Side-chain replacements in a nanobody directed at glycine cleavage system H protein

The target is glycine cleavage system H protein from Ruthia magnifica subsp. Calyptogena magnifica.

Target sequence: MSEIRDDRQYTQTHEWILDHGDGTYTMGITDHAQALLGDMVFVELPNIDDEVSIEDEFCVVESVKAASGVYAPADLQIIKVNKALDDEPELINYSCYDDGWLVKFKSHSVDDLMNVAVYAQILD

Starting nanobody, numbered sequentially rather than by an antibody scheme: QLQLVESGGGLVQAGGSMRLSCAASRNVRGDDVGWHRQAPGKQRELVAKILLKNTDYADSVKGRFTISRDNTKNTVYLQMNSLKVEDTAVYYCAAKEVWEIEAYWGQGTQVTVSS

In silico complex, binder last:
Amino acid sequence: MSEIRDDRQYTQTHEWILDHGDGTYTMGITDHAQALLGDMVFVELPNIDDEVSIEDEFCVVESVKAASGVYAPADLQIIKVNKALDDEPELINYSCYDDGWLVKFKSHSVDDLMNVAVYAQILD
Amino acid sequence: QLQLVESGGGLVQAGGSMRLSCAASRNVRGDDVGWHRQAPGKQRELVAKILLKNTDYADSVKGRFTISRDNTKNTVYLQMNSLKVEDTAVYYCAAKEVWEIEAYWGQGTQVTVSS
């Protein structure tokens, strides 16, 4: 059974979004997503200052099995990327909600996200 | 499990149009949904796919085919215009959760383009 944190929100494409309350956010993929994808071997991270439109693919996560895109939850600008993933992509497997974060971004608002209860229902 | 049911196939003359429907048993906005086709003696090939707002097409159908989704009906469409005899095939709808490897498939619908 997948771990789901109650301090953040989720997308239909299995990303988690942590709202810091100051217009900045941290984003990664869920325990469900990393478990389905398997052992990570590579992450194609965006560049700081990249401007991304809602629902555009901006990052790619690759495992031994497959590669999958990561999609923007809002119009956003990248302010930080997790460079530890360049050397240790398996942090996504071991610590997807903590050390395995992908990007930090700023946005005016991020709407239409699921809370933990709603996200748990789509996994059922 | 996700269930997919294709409809809308049949006989059409070259140059004509046809719309295929893929009815899903649940909302598939967050799934990678695609139309594939298999002509006699050929391998099955991807024709078009949709995920969120993003669409992609095989080179052989660009400009003639359009994939779209109606989330209120849980249905994905393939609008096929300017049909050619080489478009004759069984068309299959397939969907998978973004992070999954294996797709769910429909049973297929025959499209026959006559000259």

All structures and outcomes described here are computed from predicted interfaces, not measured.

Round 1 changes binder leucine 51 to arginine and asparagine 54 to valine, both in CDR2. Their original contacts are unknown because the starting design cannot be placed reliably on the target. If these replacements are made, the binder is predicted to bind worse. The variant's placement is also uncertain, so no contacts explain the decline.

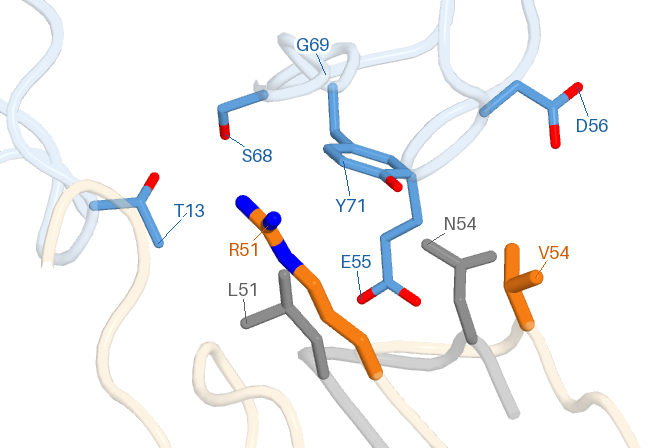
Leucine 51 to arginine and asparagine 54 to valine, with old side chains gray, new ones orange, and target residues, including Glu55 and Tyr71, blue. Dashes in these pictures mark polar contacts in a single prediction; the discussion ignores those that don't recur across predictions.

Round 2 changes arginine 29 to serine in CDR1 and leucine 52 to glutamate in CDR2 of the starting design, where neither has assignable contacts. What the pair produces is weaker predicted binding. No dependable orientation emerges to suggest a cause.

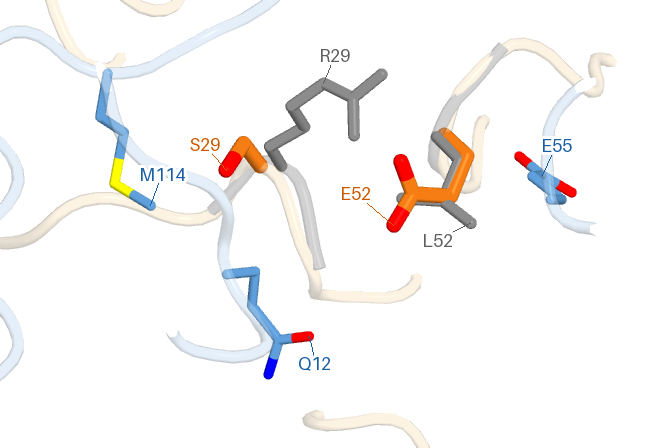
Arginine 29 to serine and leucine 52 to glutamate near target Gln12 and Glu55, with the old binder laid onto the new pose.

Round 3 changes leucine 51 to phenylalanine and, in CDR3, isoleucine 101 to proline, again without known partners. Per the model, this probably lowers affinity. The interface remains unresolved, and the starting design stays the running best.

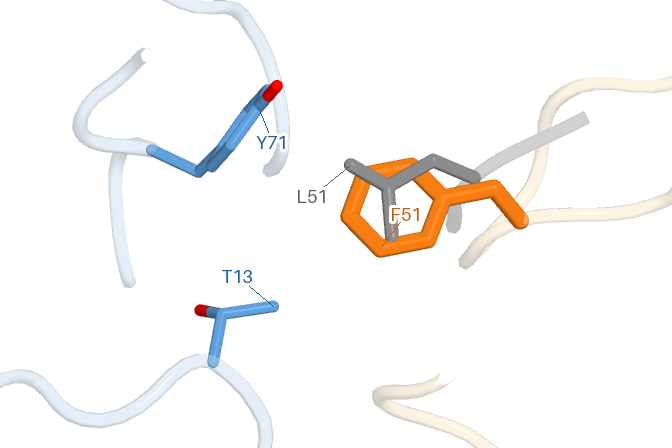
Leucine 51 to phenylalanine, with target Thr13 and Tyr71.

Round 4 changes leucine 51 to valine and, in CDR3, valine 98 to proline, neither having defined contacts beforehand. The predicted effect on binding, judged against the running best, is a large improvement. The binder now adopts a credible pose, with Val51 against target Tyr71 and Pro98 against target Thr13. Proline may stiffen CDR3 in a useful shape, and the shorter valine may fit better beside the aromatic ring, but their contributions cannot be separated. Both are carried forward.

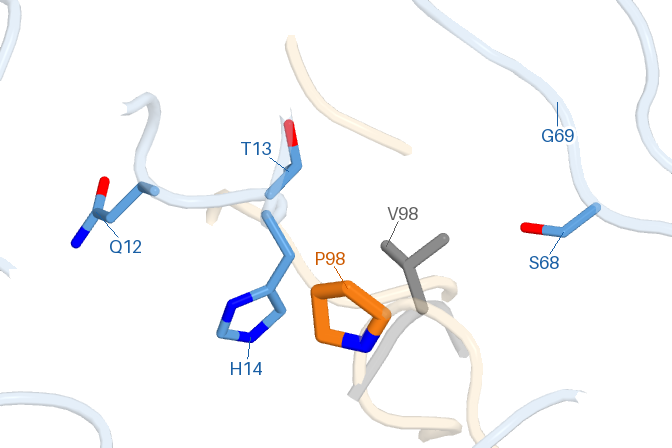
Valine 98 to proline, with target Thr13, His14 and Ser68.

Round 5 changes arginine 29 to histidine and asparagine 54 to arginine. Binder Arg29 forms a salt bridge with target Glu55, while Asn54 hydrogen-bonds to that glutamate's backbone and touches target Tyr71. Modelled engagement of the target wanes. His29 offers a hydrogen bond in place of the salt bridge, and Arg54 lies against target Asp56, Glu57 and Tyr71 without the backbone bond. CDR3 also loses packing against target Leu37 and Val70, suggesting that the original polar contacts help seat the whole binder.

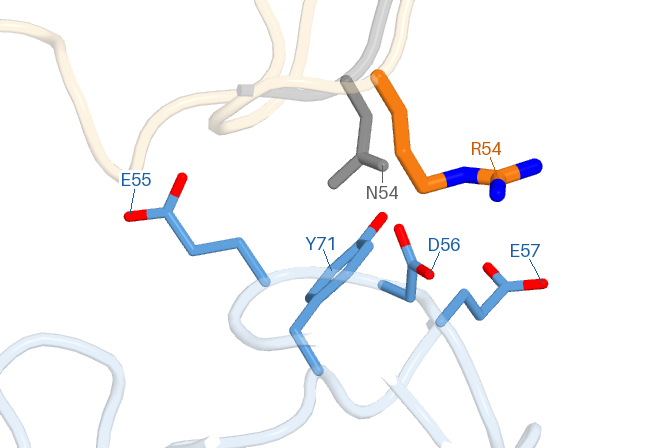
Asparagine 54 to arginine, with target Glu55, Asp56, Glu57 and Tyr71.

Round 6 changes leucine 52 to aspartate and isoleucine 101 to leucine. Binder Leu52 rests against target Glu55 and Tyr71, and Ile101 against target Leu37 and Lys65. It would seem that the pair leaves predicted affinity much lower. The variant has no reliable placement, plausibly because aspartate removes nonpolar surface and brings a negative charge toward target Glu55.

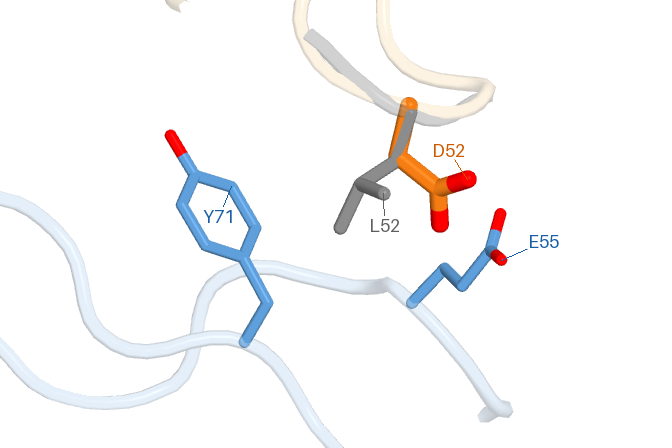
Leucine 52 to aspartate near target Glu55 and Tyr71, with the variant laid onto the earlier pose.

Round 7 changes tryptophan 99 to leucine and isoleucine 101 to proline, both in CDR3. Binder Trp99 hydrogen-bonds to the backbone of target Thr13 and nestles among target His14, Ile29, Ala33, Leu36, Leu37, Val61, Ser68 and Val70; Ile101 touches target Leu37 and Lys65. If both replacements are made, the binder is expected to bind worse. Leu99 reaches only target His14, Ala33, Leu36 and Leu37, and Pro101 makes no lasting contact. Leucine probably underfills this largely hydrophobic pocket, and its side chain cannot donate the hydrogen bond.

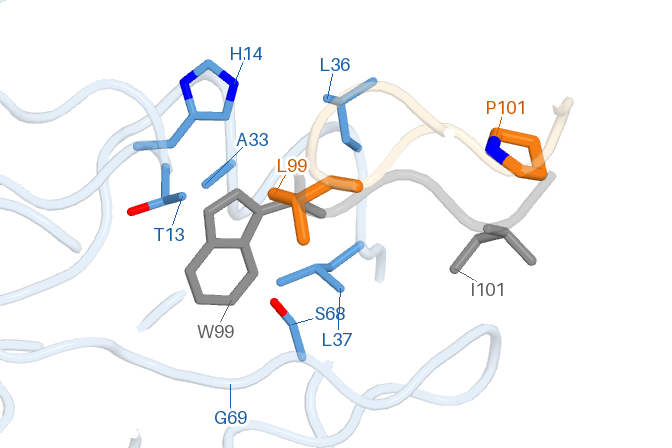
Tryptophan 99 to leucine and isoleucine 101 to proline, with target His14, Ala33, Leu36 and Leu37.

Round 8 changes threonine 55 to isoleucine in CDR2 and lysine 96 to arginine in CDR3. Neither original residue touches the target consistently. What these replacements produce is tighter predicted binding. Binder Ile55 still lacks a steady partner, whereas Arg96 hydrogen-bonds to the backbone of target Ala67. Arginine's longer reach and broad guanidinium group may account for the gain, although an indirect effect of Ile55 is possible. Both enter the running best.

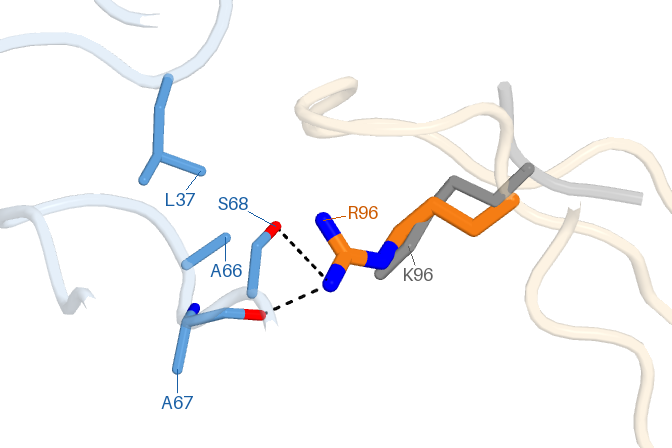
Lysine 96 to arginine, with target Ala66, Ala67 and Ser68.

Round 9 changes glycine 30 to methionine in CDR1 and arginine 96 to alanine. Binder Gly30 only grazes target Thr13, and Arg96 bonds to the backbone of target Ala67. Per the model, this probably lowers affinity sharply. The pose becomes uncertain. Alanine cannot supply arginine's hydrogen bond, and methionine may be too long for the space beside target Thr13.

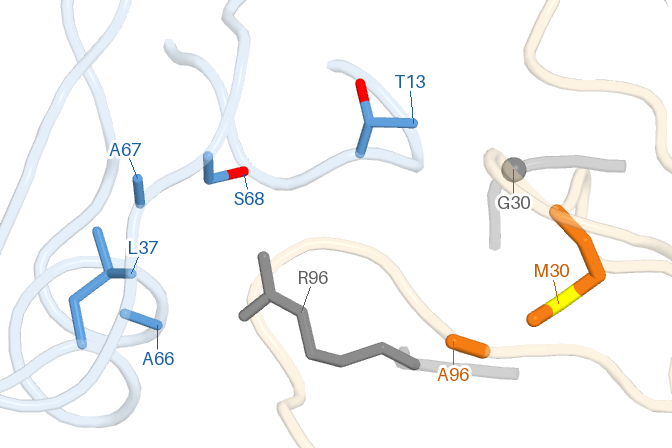
Glycine 30 to methionine and arginine 96 to alanine, with target Thr13, Ala67 and Ser68.

Round 10 changes arginine 29 to lysine and arginine 96 to serine, altering the partners of target Glu55 and Ala67, respectively. The computed effect on binding, relative to the running best, is a reduction. Lys29 keeps the salt bridge, but Ser96 has no stable contact, probably being too short. Although the backbone of binder Lys53 gains a hydrogen bond to target Glu55, Trp99 loses a backbone-to-backbone bond with target Leu37, and CDR3 loses packing against target Leu37 and Val70.

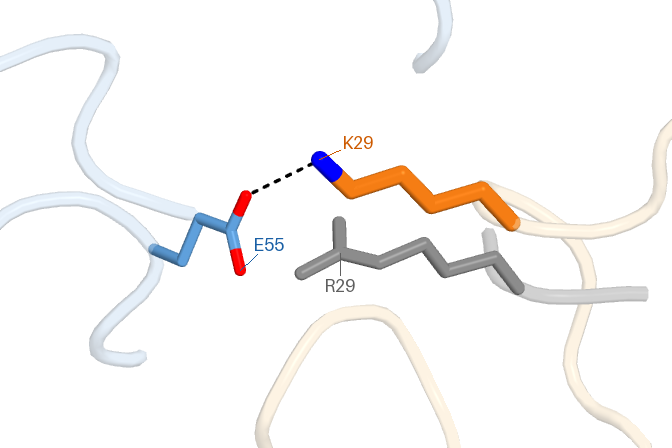
Arginine 29 to lysine, with target Glu55.

Round 11 changes glycine 30 to aspartate and isoleucine 101 to leucine. The glycine brushes target Thr13, and the isoleucine meets target Leu37 and Lys65. Predicted engagement of the target persists essentially unchanged. Asp30 rests against target Thr13, and Leu101 keeps isoleucine's partners, suggesting that a similar aliphatic side chain is tolerated and that Asp52 is the likelier liability in round 6. Neither replacement is retained.

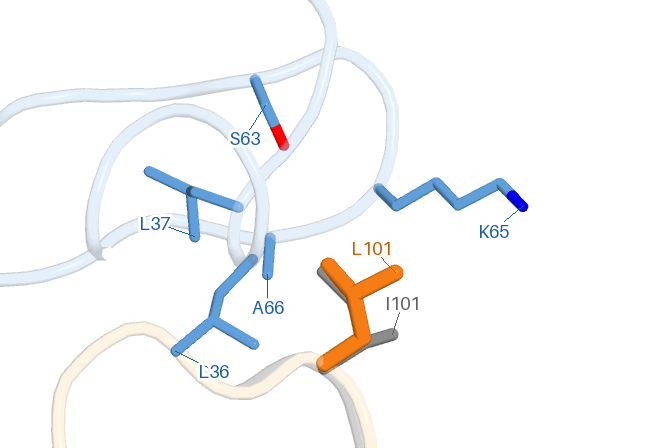
Isoleucine 101 to leucine, with target Leu37, Lys65 and Ala66.

Round 12 changes asparagine 54 to aspartate and isoleucine 101 to phenylalanine. Binder Asn54 now hydrogen-bonds to the backbones of target Glu55 and Glu57 and touches Tyr71, while Ile101 adjoins target Leu37 and Lys65. The pair would seem to leave computed affinity far lower. No trustworthy pose remains. Aspartate lacks asparagine's donor amide and may be repelled by this acidic stretch, while phenylalanine may crowd its site.

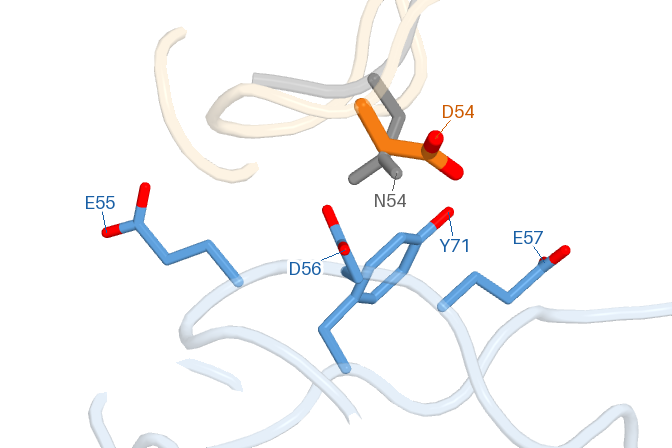
Asparagine 54 to aspartate, with target Glu55, Asp56, Glu57 and Tyr71.

Round 13 changes proline 98 to valine and tryptophan 99 to methionine. The proline sits against target Thr13, and the tryptophan fills the hydrophobic pocket. If these replacements are made, the binder is predicted to bind far worse. Val98 still touches target Thr13, but Met99 contacts only target Ile29, Ala33, Leu37 and Ser68, without tryptophan's hydrogen bonds, and Ile101 parts from target Leu37. New contacts from binder Leu52, Lys53 and Glu97 to target Thr13, Glu55 and His14, respectively, apparently cannot offset an emptier pocket and a possibly looser loop.

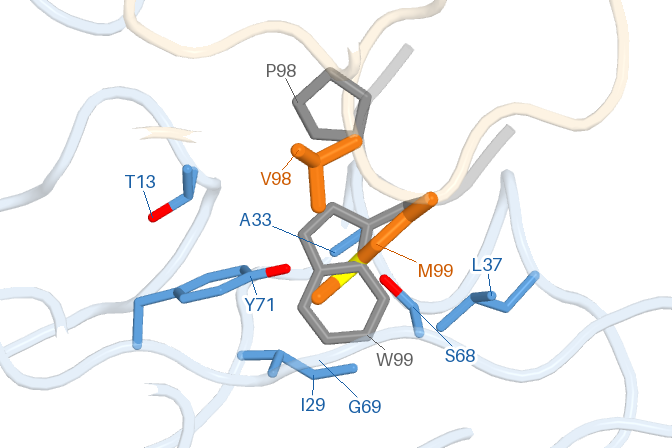
Proline 98 to valine and tryptophan 99 to methionine, with target Thr13, Ile29, Ala33 and Leu37.

Round 14 changes glycine 30 to valine and isoleucine 101 to valine. Binder Gly30 scarcely reaches target Thr13, and Ile101 lies against target Leu37 and Lys65. What the pair produces in the model is tighter binding. Val30 settles against target Thr13, while Val101 keeps isoleucine's partners and adds target Ala66. Compact branched side chains may fit both sites more snugly, though neither replacement is tested alone. Both are carried forward.

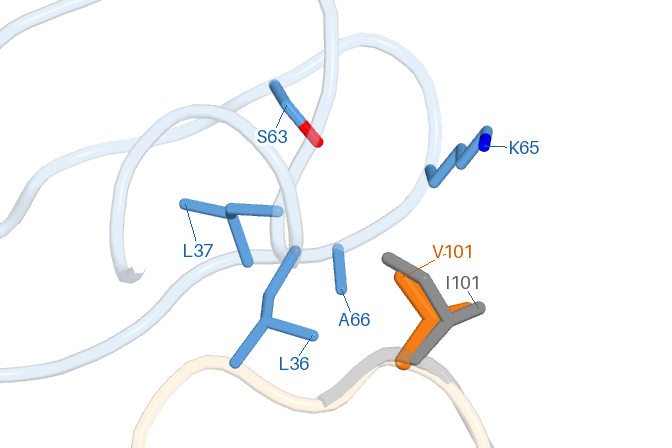
Isoleucine 101 to valine, with target Leu37, Lys65 and Ala66.

Round 15 changes asparagine 54 to arginine and arginine 96 to histidine. Binder Asn54 bonds to the backbones of target Glu55 and Glu57 beside Tyr71, and Arg96 now bonds to target Ser68 as well as Ala67. Per the model, affinity probably falls steeply. Arg54 touches target Tyr71 and forms a salt bridge with Glu57 but lacks the backbone bonds. His96 has no persistent partner, and Trp99 loses its backbone bond to target Leu37. The added charge pairing seems insufficient to replace these hydrogen bonds.

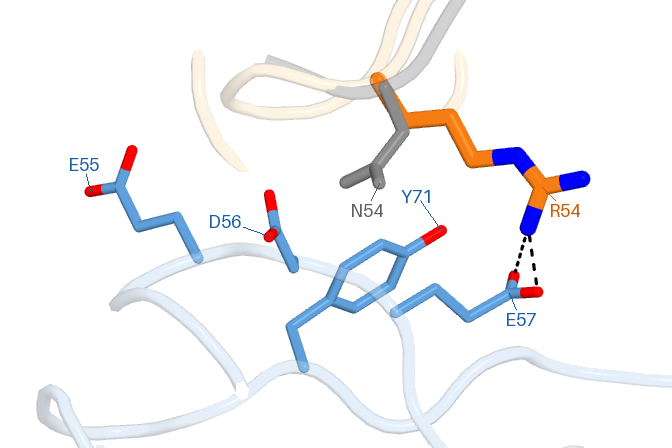
Asparagine 54 to arginine, with target Glu55, Glu57 and Tyr71.

Round 16 changes valine 51 to tyrosine and asparagine 54 to tyrosine. Both original residues touch target Tyr71, and the asparagine also bonds to the backbones of target Glu55 and Glu57. The predicted effect on binding, against the running best, is a large reduction. The tyrosines preserve these contacts, yet hydrogen bonds from binder Lys53, Arg96 and Trp99 to target Ile54, Ser68 and Leu37, respectively, disappear. The bulky rings may shift the binder enough to disturb other sites.

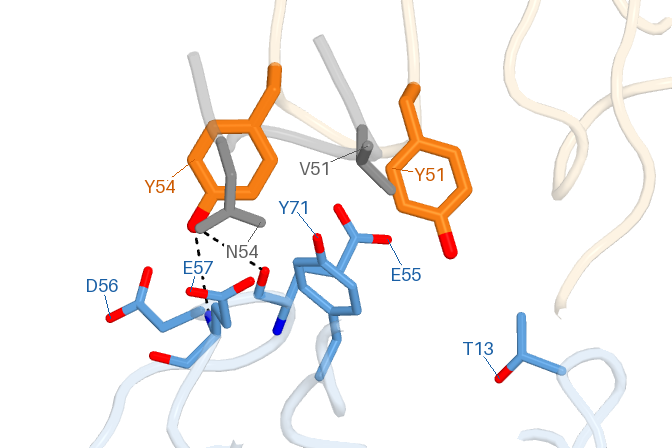
Valine 51 to tyrosine and asparagine 54 to tyrosine, with target Glu55, Glu57 and Tyr71.

Round 17 changes lysine 53 to histidine in CDR2 and tryptophan 99 to valine. Binder Lys53 bonds to the backbone of target Ile54, lies along target Glu55 and Asp56, and forms a salt bridge with the latter; Trp99 occupies the pocket. Modelled engagement wanes markedly, and the variant cannot be positioned with confidence. Valine is probably too small for the pocket, and mostly neutral histidine is a poor salt-bridge partner.

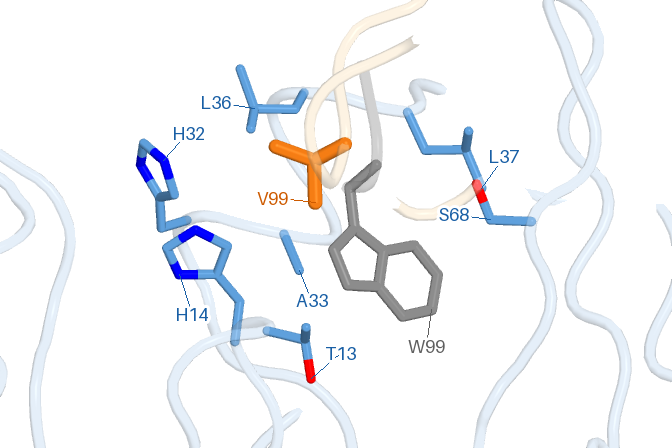
Tryptophan 99 to valine near target His14, Ala33 and Leu37, with the variant laid onto the earlier pose.

Round 18 changes arginine 29 to lysine and asparagine 54 to aspartate. The arginine pairs with target Glu55, and the asparagine bonds to the target backbone there and at Glu57. It would seem that expected affinity ends up much lower. Lys29, unlike in round 10, holds no steady contact, and Asp54 sits near the like charge of target Asp56. Binder Lys53 loses packing against that aspartate, and Arg96 its bond to target Ser68. Charge repulsion would be consistent with both this result and round 12.

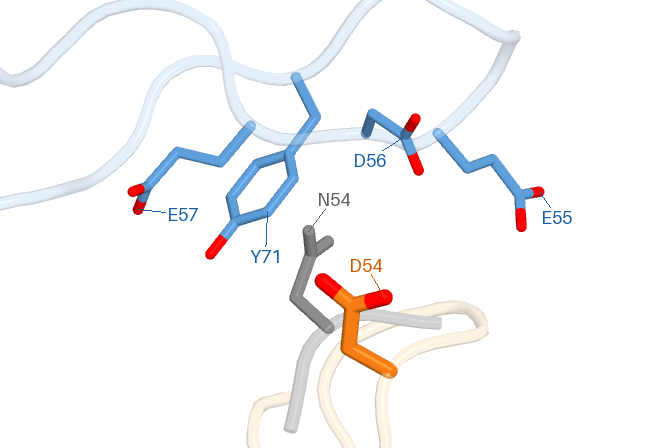
Asparagine 54 to aspartate, with target Glu55, Asp56 and Glu57.

Round 19 changes arginine 29 to glutamate and valine 30 to isoleucine, altering the salt-bridge partner of target Glu55 and a neighbor of target Thr13. If these replacements are made, the binder is predicted to bind much worse. Its orientation is no longer well defined. Glutamate probably repels target Glu55, and the larger isoleucine may add crowding.

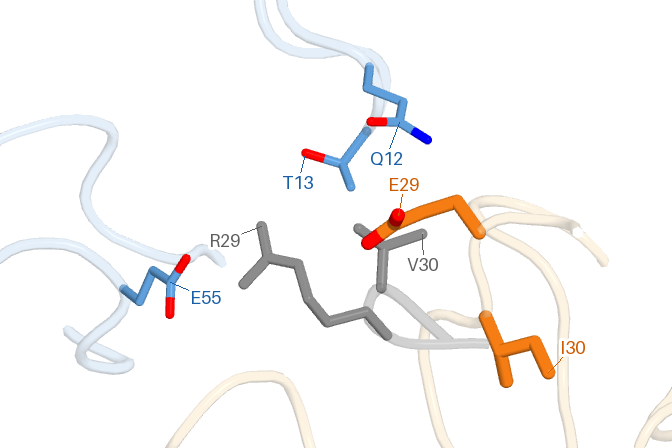
Arginine 29 to glutamate and valine 30 to isoleucine near target Thr13 and Glu55, with the variant laid onto the earlier pose.

The overall best is the round 14 design, which carries Val30, Val51, Ile55, Arg96, Pro98 and Val101. It has a confidently modelled interface and is predicted to bind far better than the start.

Final sequence: QLQLVESGGGLVQAGGSMRLSCAASRNVRVDDVGWHRQAPGKQRELVAKIVLKNIDYADSVKGRFTISRDNTKNTVYLQMNSLKVEDTAVYYCAAREPWEVEAYWGQGTQVTVSS

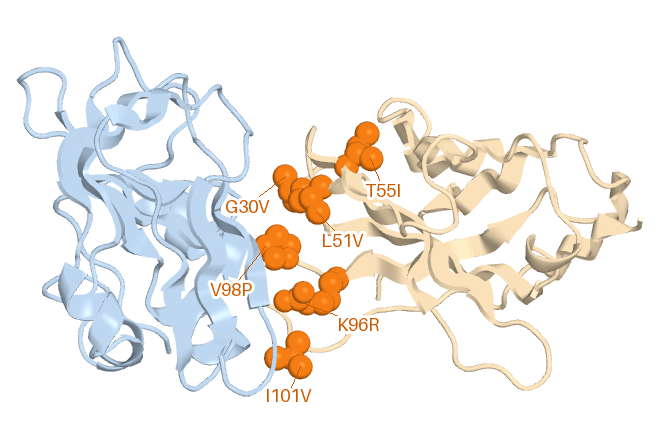
The final complex, with the target pale blue, the binder pale orange and side chains that differ from the start as orange spheres.

The predictions favor an interface built around binder Trp99, whose large ring fills the target's hydrophobic pocket and bonds to the backbone of target Thr13. Around it they favor compact nonpolar residues: Val30 and Pro98 against target Thr13, Val51 and Leu52 against target Tyr71, and Val101 against target Leu37, Lys65 and Ala66. The target's acidic loop is best met by positive charge from binder Arg29 and Lys53 and a small neutral hydrogen-bond donor at Asn54, while Arg96 supplies a long donor for target Ala67 and Ser68.

Because replacements come in pairs, these individual preferences remain inferences. Within that limit, the predictions disfavor shrinking binder residues 96 or 99, placing negative charge at 29, 52 or 54, and adding bulky side chains at 51, 54 or 101.